A phenylalanine on a loop of the target, a TfoX-like protein from Pseudonocardiaceae, is surrounded by side chains from both chains of the starting antibody Fv. Nothing here is measured: all structures and binding effects are computed predictions.

Target: MTDTDVLDGLVTQLGSFGVRTSRLFGEPALKDVEGKTFACLHGGALACRLGQGTQAHTEAMAMGDTHLFDPSGKGRPMPDWVSLPEAHSARWAEFASAAMSVPH

Starting antibody: VH: EVQLVESGAEVKKPGSSVKVSCKASGDTFNKYAISWVRQAPGQGLEWMGGILVYYDIKNYAQKFQGRVTITADESTSTAYMELSSLRSEDTAVYYCARWEVPDSNPFDFFRSMPVWGQGTTVTVSS VL: QSALTQPASVSGSLGQSVTISCTGSSSDIGGSNFVSWYQQHPGKAPNLMIYDTKRASGVSNRFSGSKSGNTASLTISGLQAEDEADYYCSSREDNSRLVFGGGTKLTVL

Predicted starting complex, target first:
């Protein structure tokens, strides 16, 4: 299954009109109807913009083997984004949906 | 207030490489997205690629993929663009330009470029 | 691939208004509200005039930007001699790359 197939599957599971696949820095990503990126695949994990301080962010960070999204791997993570490894893929749609609800 | 100062003009032979520097004044360099844009004589603007300095994340226009390398050095507040395998068609003015990336949305970059360097003329002559 | 189309040239008389168009595909302009406009005088770096339909800091209210469907427009009212320049639109392609239109030469008569 390709990264594009994974994201198309997420679009189907989300059921939201206007969610589209795109690219962010060459990585497969999801953007909302306003064109704002809220999730991307990176290194086999789904990174979601959950928003620091939200319930979804807190819950995602409490799961095993999750971490703040560090796209360069150089210890400069994005505080609003949580990276969810493939082991948690059953919950990817849940967290992608939560990410869509976070204000810009 | 914040300025971008580029390195001086270059004359290069075909097949060689050029590395243009872009030094930022001020202390917010690590918050910048730096773009490189070129303009051949009598032609329009052409985006080459850019870098999110803090995250060291780079993206290149498809046309230049494989020939362009963009880097940044936070200790000197300087961004670089290196173009290899130069051809006469690479004769152009090379600009750096920047957007200051908001802390809350680092993906809100490359929307626009309010601050530009003065441009570096690169001439490739056989 | 995505391309932004501008007229090669437009002209107007002192004191009149002109509009410069920028047309893209539905994936460039129609799917995004982000279009910027740059003014460039000969021998100078581009200068940001409009971003996302808003005037950049210090830009005269004679400059306005709008967008409808797949077309963005820059309107310059009360034309002055210093408005004679090249004008470029830009948009984001796939949220991580920029593209410029081919440019429009404005001549003030």

Numbering is sequential along each chain, rather than by an antibody scheme. Each trial modifies the parent sequence, the best design so far.

## Trial 1

Heavy-chain Y55, in CDR-H2, lies against target R76 and M78 and has a backbone hydrogen bond to S72. Would Y55→S bind better than the parent sequence?

Probably not; it is predicted to fall far short. No reliable binding pose emerges, perhaps because serine cannot cover the surface that the ring does.

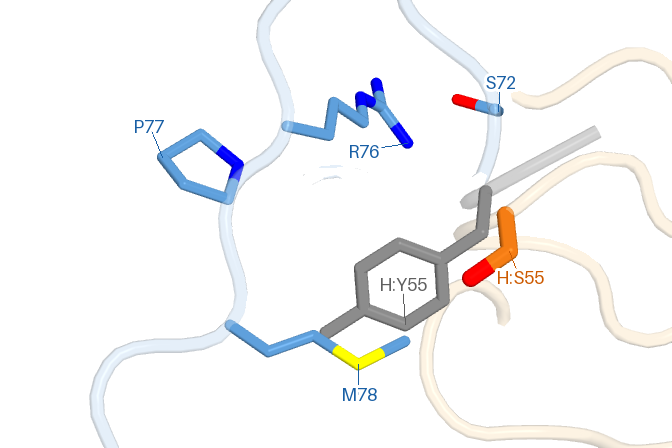
Heavy-chain Y55→S, with the old side chain gray, the new one orange, and target S72, R76, P77 and M78 blue. Dashes in these pictures mark polar contacts in a single prediction; some don't hold up in repeat predictions, and the text doesn't count them.

## Trial 2

Heavy-chain F110, in CDR-H3, grazes target F25. How is binding affected by F110→Y?

Hardly at all, by prediction. Tyrosine makes the same glancing contact, suggesting that its hydroxyl is tolerated but adds nothing. F110 stays.

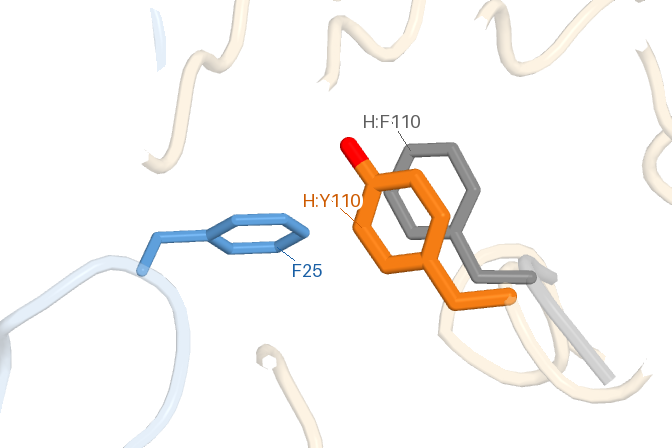
Heavy-chain F110→Y beside target F25.

## Trial 3

Heavy-chain D108, in CDR-H3, brushes target K36. Would D108→K cost the antibody grip?

Yes, its predicted grip loosens. The pose becomes uncertain, plausibly because a positive charge replaces a negative one near the target's lysine.

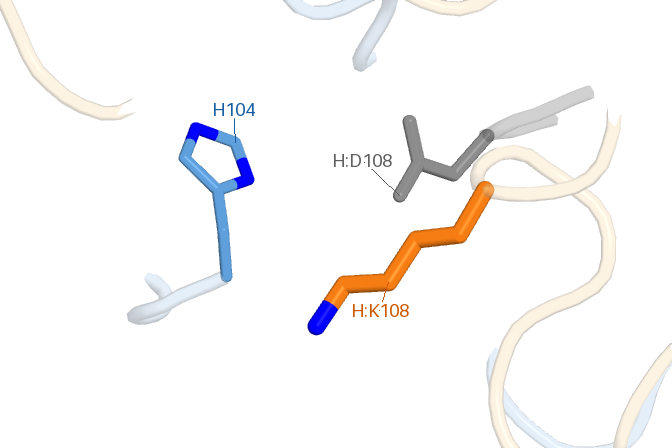
Heavy-chain D108→K with target H104.

## Trial 4

Heavy-chain Y54, in CDR-H2, meets target R76 through packing and a backbone hydrogen bond. Light-chain S96, in CDR-L3, touches target L24 and F25. Would Y54→E with S96→K beat the parent sequence?

Probably not; predicted binding is much weaker, with no dependable pose. A lost ring or a charge beside nonpolar residues could be responsible, but the effects cannot be separated.

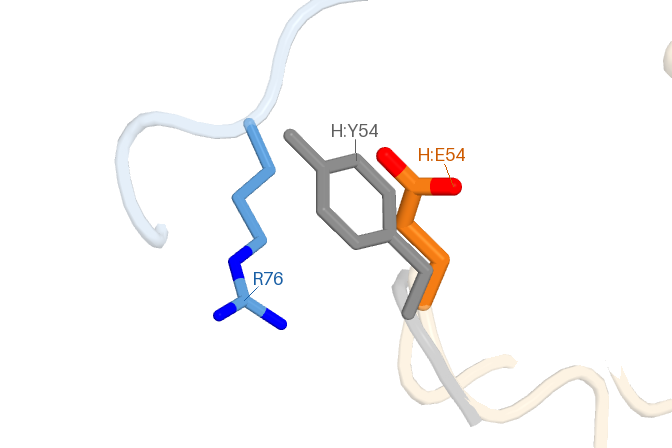
Heavy-chain Y54→E near target R76, with the variant laid onto the earlier pose.

## Trial 5

How does heavy-chain Y54→L, replacing the ring against target R76, affect binding?

Negatively, the prediction says, and the pose is unresolved. Hydrophobicity alone seems insufficient: arginine's flat, charged end may prefer an aromatic face.

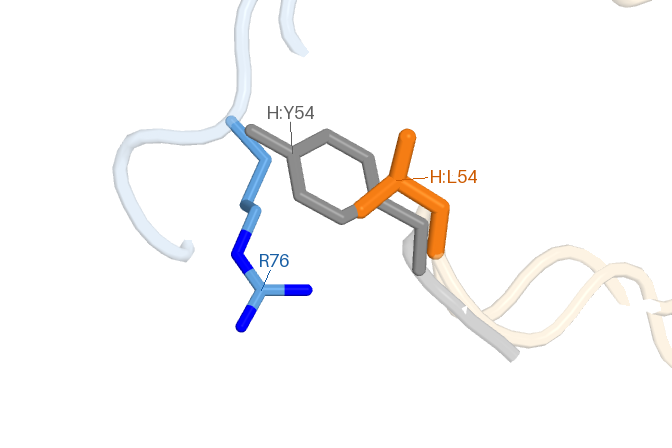
Heavy-chain Y54→L beside target R76.

## Trial 6

Would heavy-chain D108→E, lengthening the acid that skims target K36, loosen the antibody's hold?

No, the modelled hold is about the same. Glutamate also skims K36, consistent with charge mattering more than length here. D108 stays.

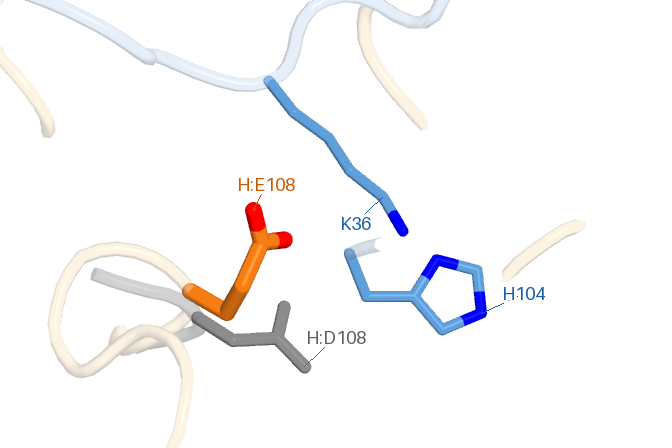
Heavy-chain D108→E with target K36 and H104.

## Trial 7

Heavy-chain Y55→E puts an acid where tyrosine contacts target S72, R76 and M78. If built, would it outperform the parent sequence?

Probably not; it is expected to bind less well and cannot be placed reliably. Any attraction to R76 apparently fails to repay the lost packing.

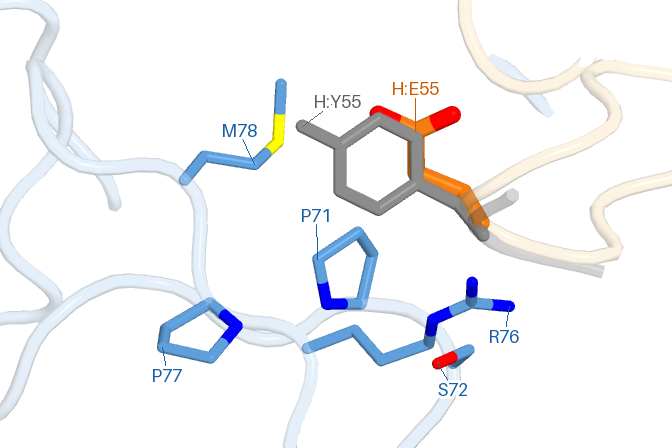
Heavy-chain Y55→E among target P71, S72, R76 and M78.

## Trial 8

Heavy-chain L52, in CDR-H2, just reaches target F25. What does L52→I do to binding?

Essentially nothing, as computed, so L52 stays. Isoleucine has no consistent target contact. The hydrogen bond from heavy-chain Y55 to target S72 also disappears, as does packing between heavy-chain N59 and target F25, suggesting that these contribute little.

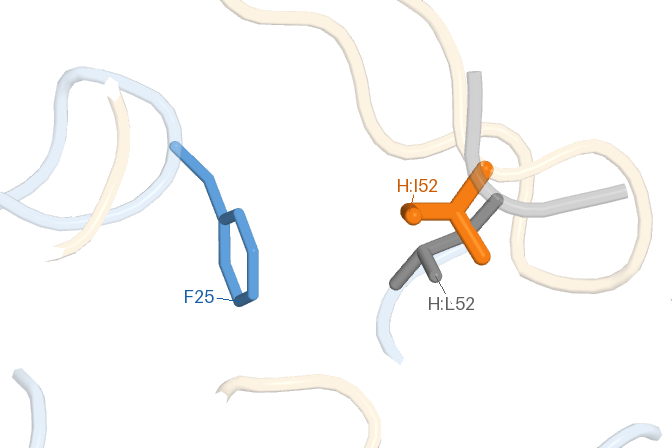
Heavy-chain L52→I near target F25.

## Trial 9

In CDR-H2, heavy-chain I57 rests on target F25 and P71, while heavy-chain Y55 meets target S72, R76 and M78. Would Y55→N with I57→M lose grip?

Yes, a looser grip is predicted, without a trustworthy pose. Losing the tyrosine fits the earlier results, although methionine's share is unknown.

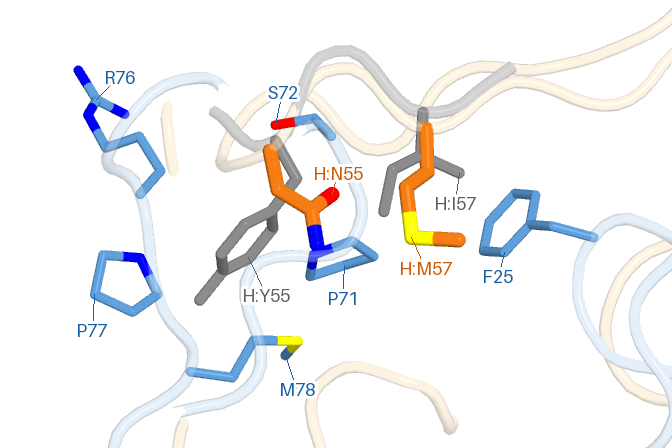
Heavy-chain Y55→N and I57→M with target F25, P71, S72, R76 and M78.

## Trial 10

Would heavy-chain D108→R, at the marginal contact with target K36, improve on the parent sequence?

Probably not; computed binding weakens and the pose is uncertain. Both positive replacements fare badly while glutamate is tolerated, which points to charge repulsion.

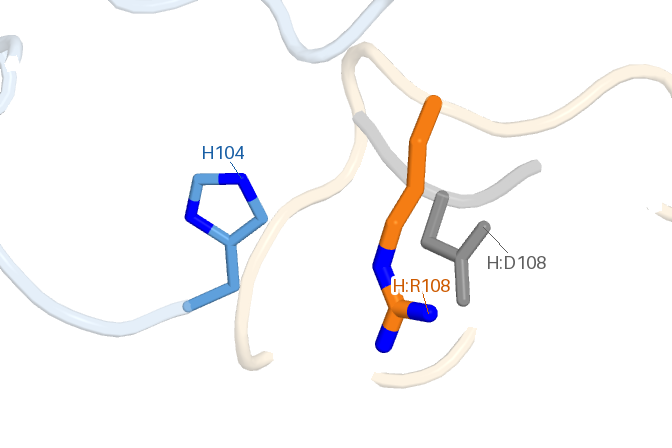
Heavy-chain D108→R with target H104.

## Trial 11

Heavy-chain N105, in CDR-H3, has no stable target contact. How does binding respond to N105→L?

It scarcely changes in the prediction. Leucine only grazes target K36 and R49, probably burying too little surface to matter. N105 stays.

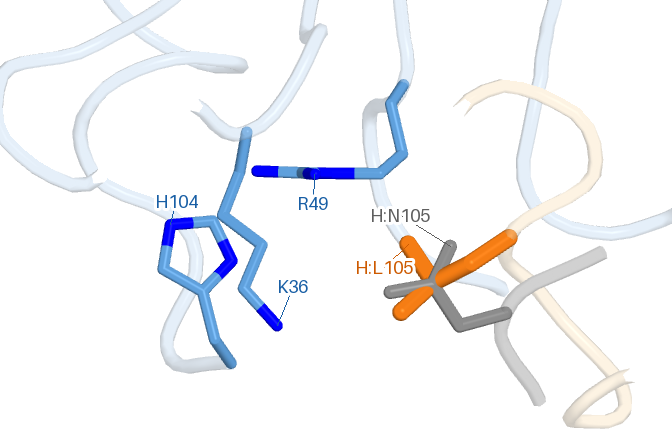
Heavy-chain N105→L with target K36, R49 and H104.

## Trial 12

Heavy-chain M113, also in CDR-H3, makes no lasting contact with the target. Would M113→E weaken the grip?

No, the predicted grip tightens greatly, and this variant becomes the parent sequence. Glutamate has no steady target contact either, but heavy-chain R111 gains a hydrogen bond to the backbone of target E34. The substitution may reposition the loop; its own contacts do not explain the gain.

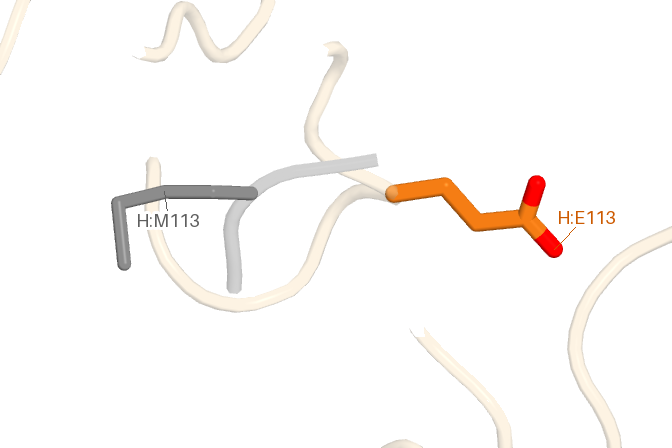
Heavy-chain M113→E, with the old binder laid onto the new pose and no target residue close enough to draw.

## Trial 13

Heavy-chain N59, in CDR-H2, touches target F25, and heavy-chain Y55 still engages target S72, R76 and M78. Would Y55→L with N59→V surpass the parent sequence?

Probably not; it is predicted to fall short. Valine still touches F25, and light-chain N95 gains a hydrogen bond to target K31. Leucine keeps the S72 bond and lies against target P71 and M78, but no longer R76. That loss is a plausible cause, though neither substitution is tested alone.

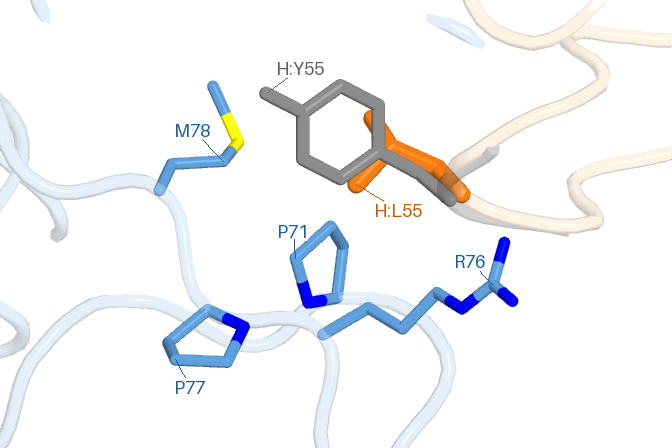
Heavy-chain Y55→L with target P71, R76, P77 and M78.

## Trial 14

Light-chain N33, in CDR-L1, brushes target R20 and K31, and light-chain N95, in CDR-L3, hydrogen-bonds to target T37. How is binding affected by N33→D with N95→Q?

Positively, by prediction, and both enter the parent sequence. Aspartate forms a salt bridge with K31. Glutamine keeps the T37 bond, nestles against target S22 and L24, and makes a backbone-to-backbone hydrogen bond with target R23. Light-chain D94 also bonds to the backbone of target G26. Charge pairing, longer reach or both may account for the gain.

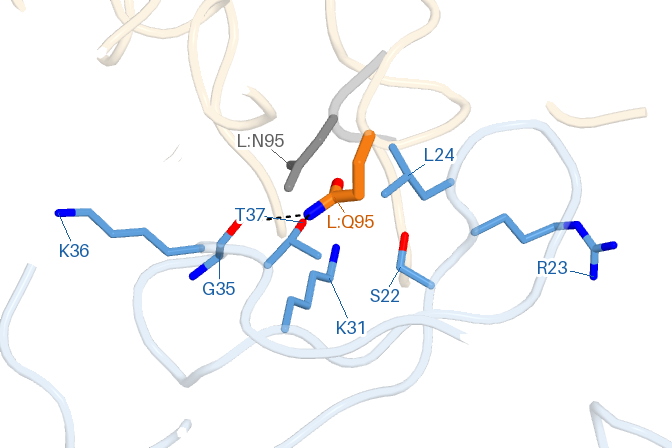
Light-chain N95→Q among target S22, R23, L24, K31 and T37.

## Trial 15

Heavy-chain I57 presses against target F25 and P71. If the I57→R variant were made, would it lose grip?

No, its grip is expected to tighten, and R57 joins the parent sequence. Arginine retains both contacts and adds a salt bridge with target E27, so its hydrocarbon stem probably stands in for isoleucine while its tip pairs with the acid. Heavy-chain L52 and F109 gain packing against target F25, and heavy-chain Y55 against target P71.

The gain comes despite lost links from heavy-chain Y55 to target S72, light-chain D33 to target K31, and light-chain D94 to target G26.

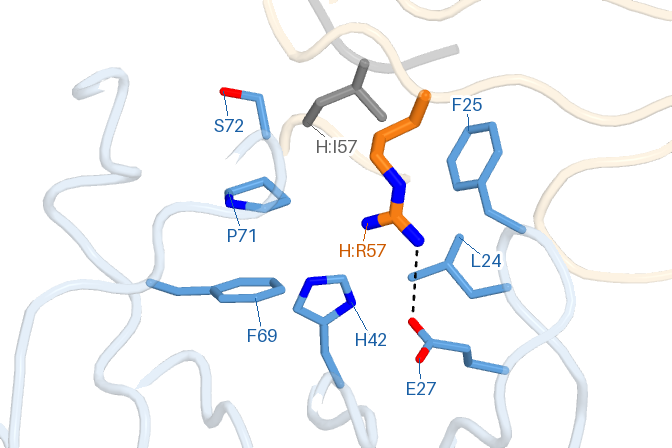
Heavy-chain I57→R with target residues including F25, E27 and P71.

## Trial 16

Light-chain Q95 now fits against target S22, R23, L24 and K31, hydrogen-bonding to T37 and the backbones of R23 and G35. Would Q95→W beat the parent sequence?

Probably not; modelled binding is far weaker. Tryptophan rests only on G35. Heavy-chain D108 leaves target K36, while heavy-chain R111 and light-chain R92 lose their bonds to the backbones of target E34 and G35, respectively. Light-chain S32 gains a bond to E34's backbone, but the bulky ring appears to disrupt a close-fitting polar network.

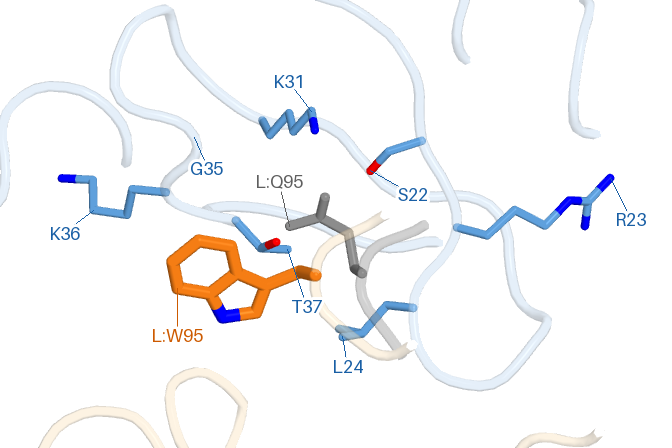
Light-chain Q95→W among target S22, R23, L24, K31, G35 and T37.

## Trial 17

Heavy-chain N105 now touches target R49 and hydrogen-bonds to the backbone of target T37. Light-chain S96 lies against target F25 and bonds to its backbone. How do N105→D and S96→P together affect binding?

Negatively, as predicted, so neither is kept. Aspartate trades the T37 bond for a salt bridge with R49, and heavy-chain D108 gains one with target K36. Proline, which cannot donate a hydrogen bond, keeps only the F25 packing. Light-chain R92 loses its bond to target G35, and light-chain Q95 its packing against target S22 and L24. These losses may outweigh the salt bridges, though neither substitution can be singled out.

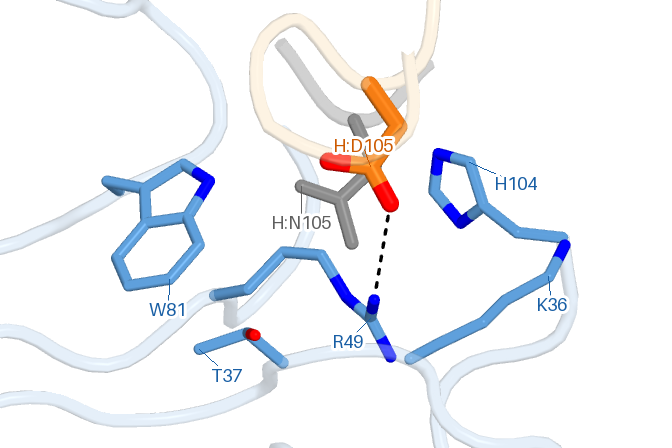
Heavy-chain N105→D with target residues including K36, T37 and R49.

## The resulting design

The best design carries heavy-chain I57→R and M113→E with light-chain N33→D and N95→Q, and is predicted to bind far better than the starting antibody.

Final antibody: VH: EVQLVESGAEVKKPGSSVKVSCKASGDTFNKYAISWVRQAPGQGLEWMGGILVYYDRKNYAQKFQGRVTITADESTSTAYMELSSLRSEDTAVYYCARWEVPDSNPFDFFRSEPVWGQGTTVTVSS VL: QSALTQPASVSGSLGQSVTISCTGSSSDIGGSDFVSWYQQHPGKAPNLMIYDTKRASGVSNRFSGSKSGNTASLTISGLQAEDEADYYCSSREDQSRLVFGGGTKLTVL

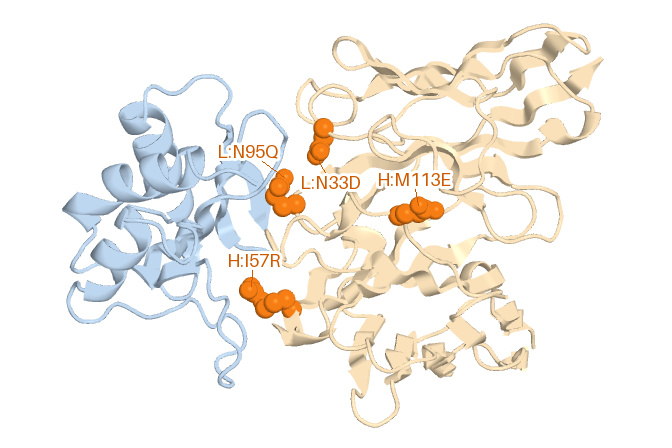
The whole final complex, with the target pale blue, the antibody pale orange, and side chains that differ from the start as orange spheres.

The predictions favor a packed center with polar partners around it. Heavy-chain F107, never varied, spans target L24, F25, F69, M78 and W81. Tyrosines at heavy-chain 54 and 55 suit target R76, while arginine at heavy-chain 57 both covers target F25 and pairs with target E27. The untested heavy-chain acids D56 and E74 meet target K74 and R76.

They also favor an acid at heavy-chain 108 and, apparently indirectly, glutamate at heavy-chain 113. Light-chain Q95 and S96 combine close packing with hydrogen bonds, although Q95's gain over asparagine is seen only alongside light-chain D33.

The predictions argue against nonaromatic replacements at heavy-chain 54 or 55, positive charge at heavy-chain 108, and tryptophan at light-chain 95. Lysine and proline at light-chain 96 are also suspect, though each is tried only with another substitution.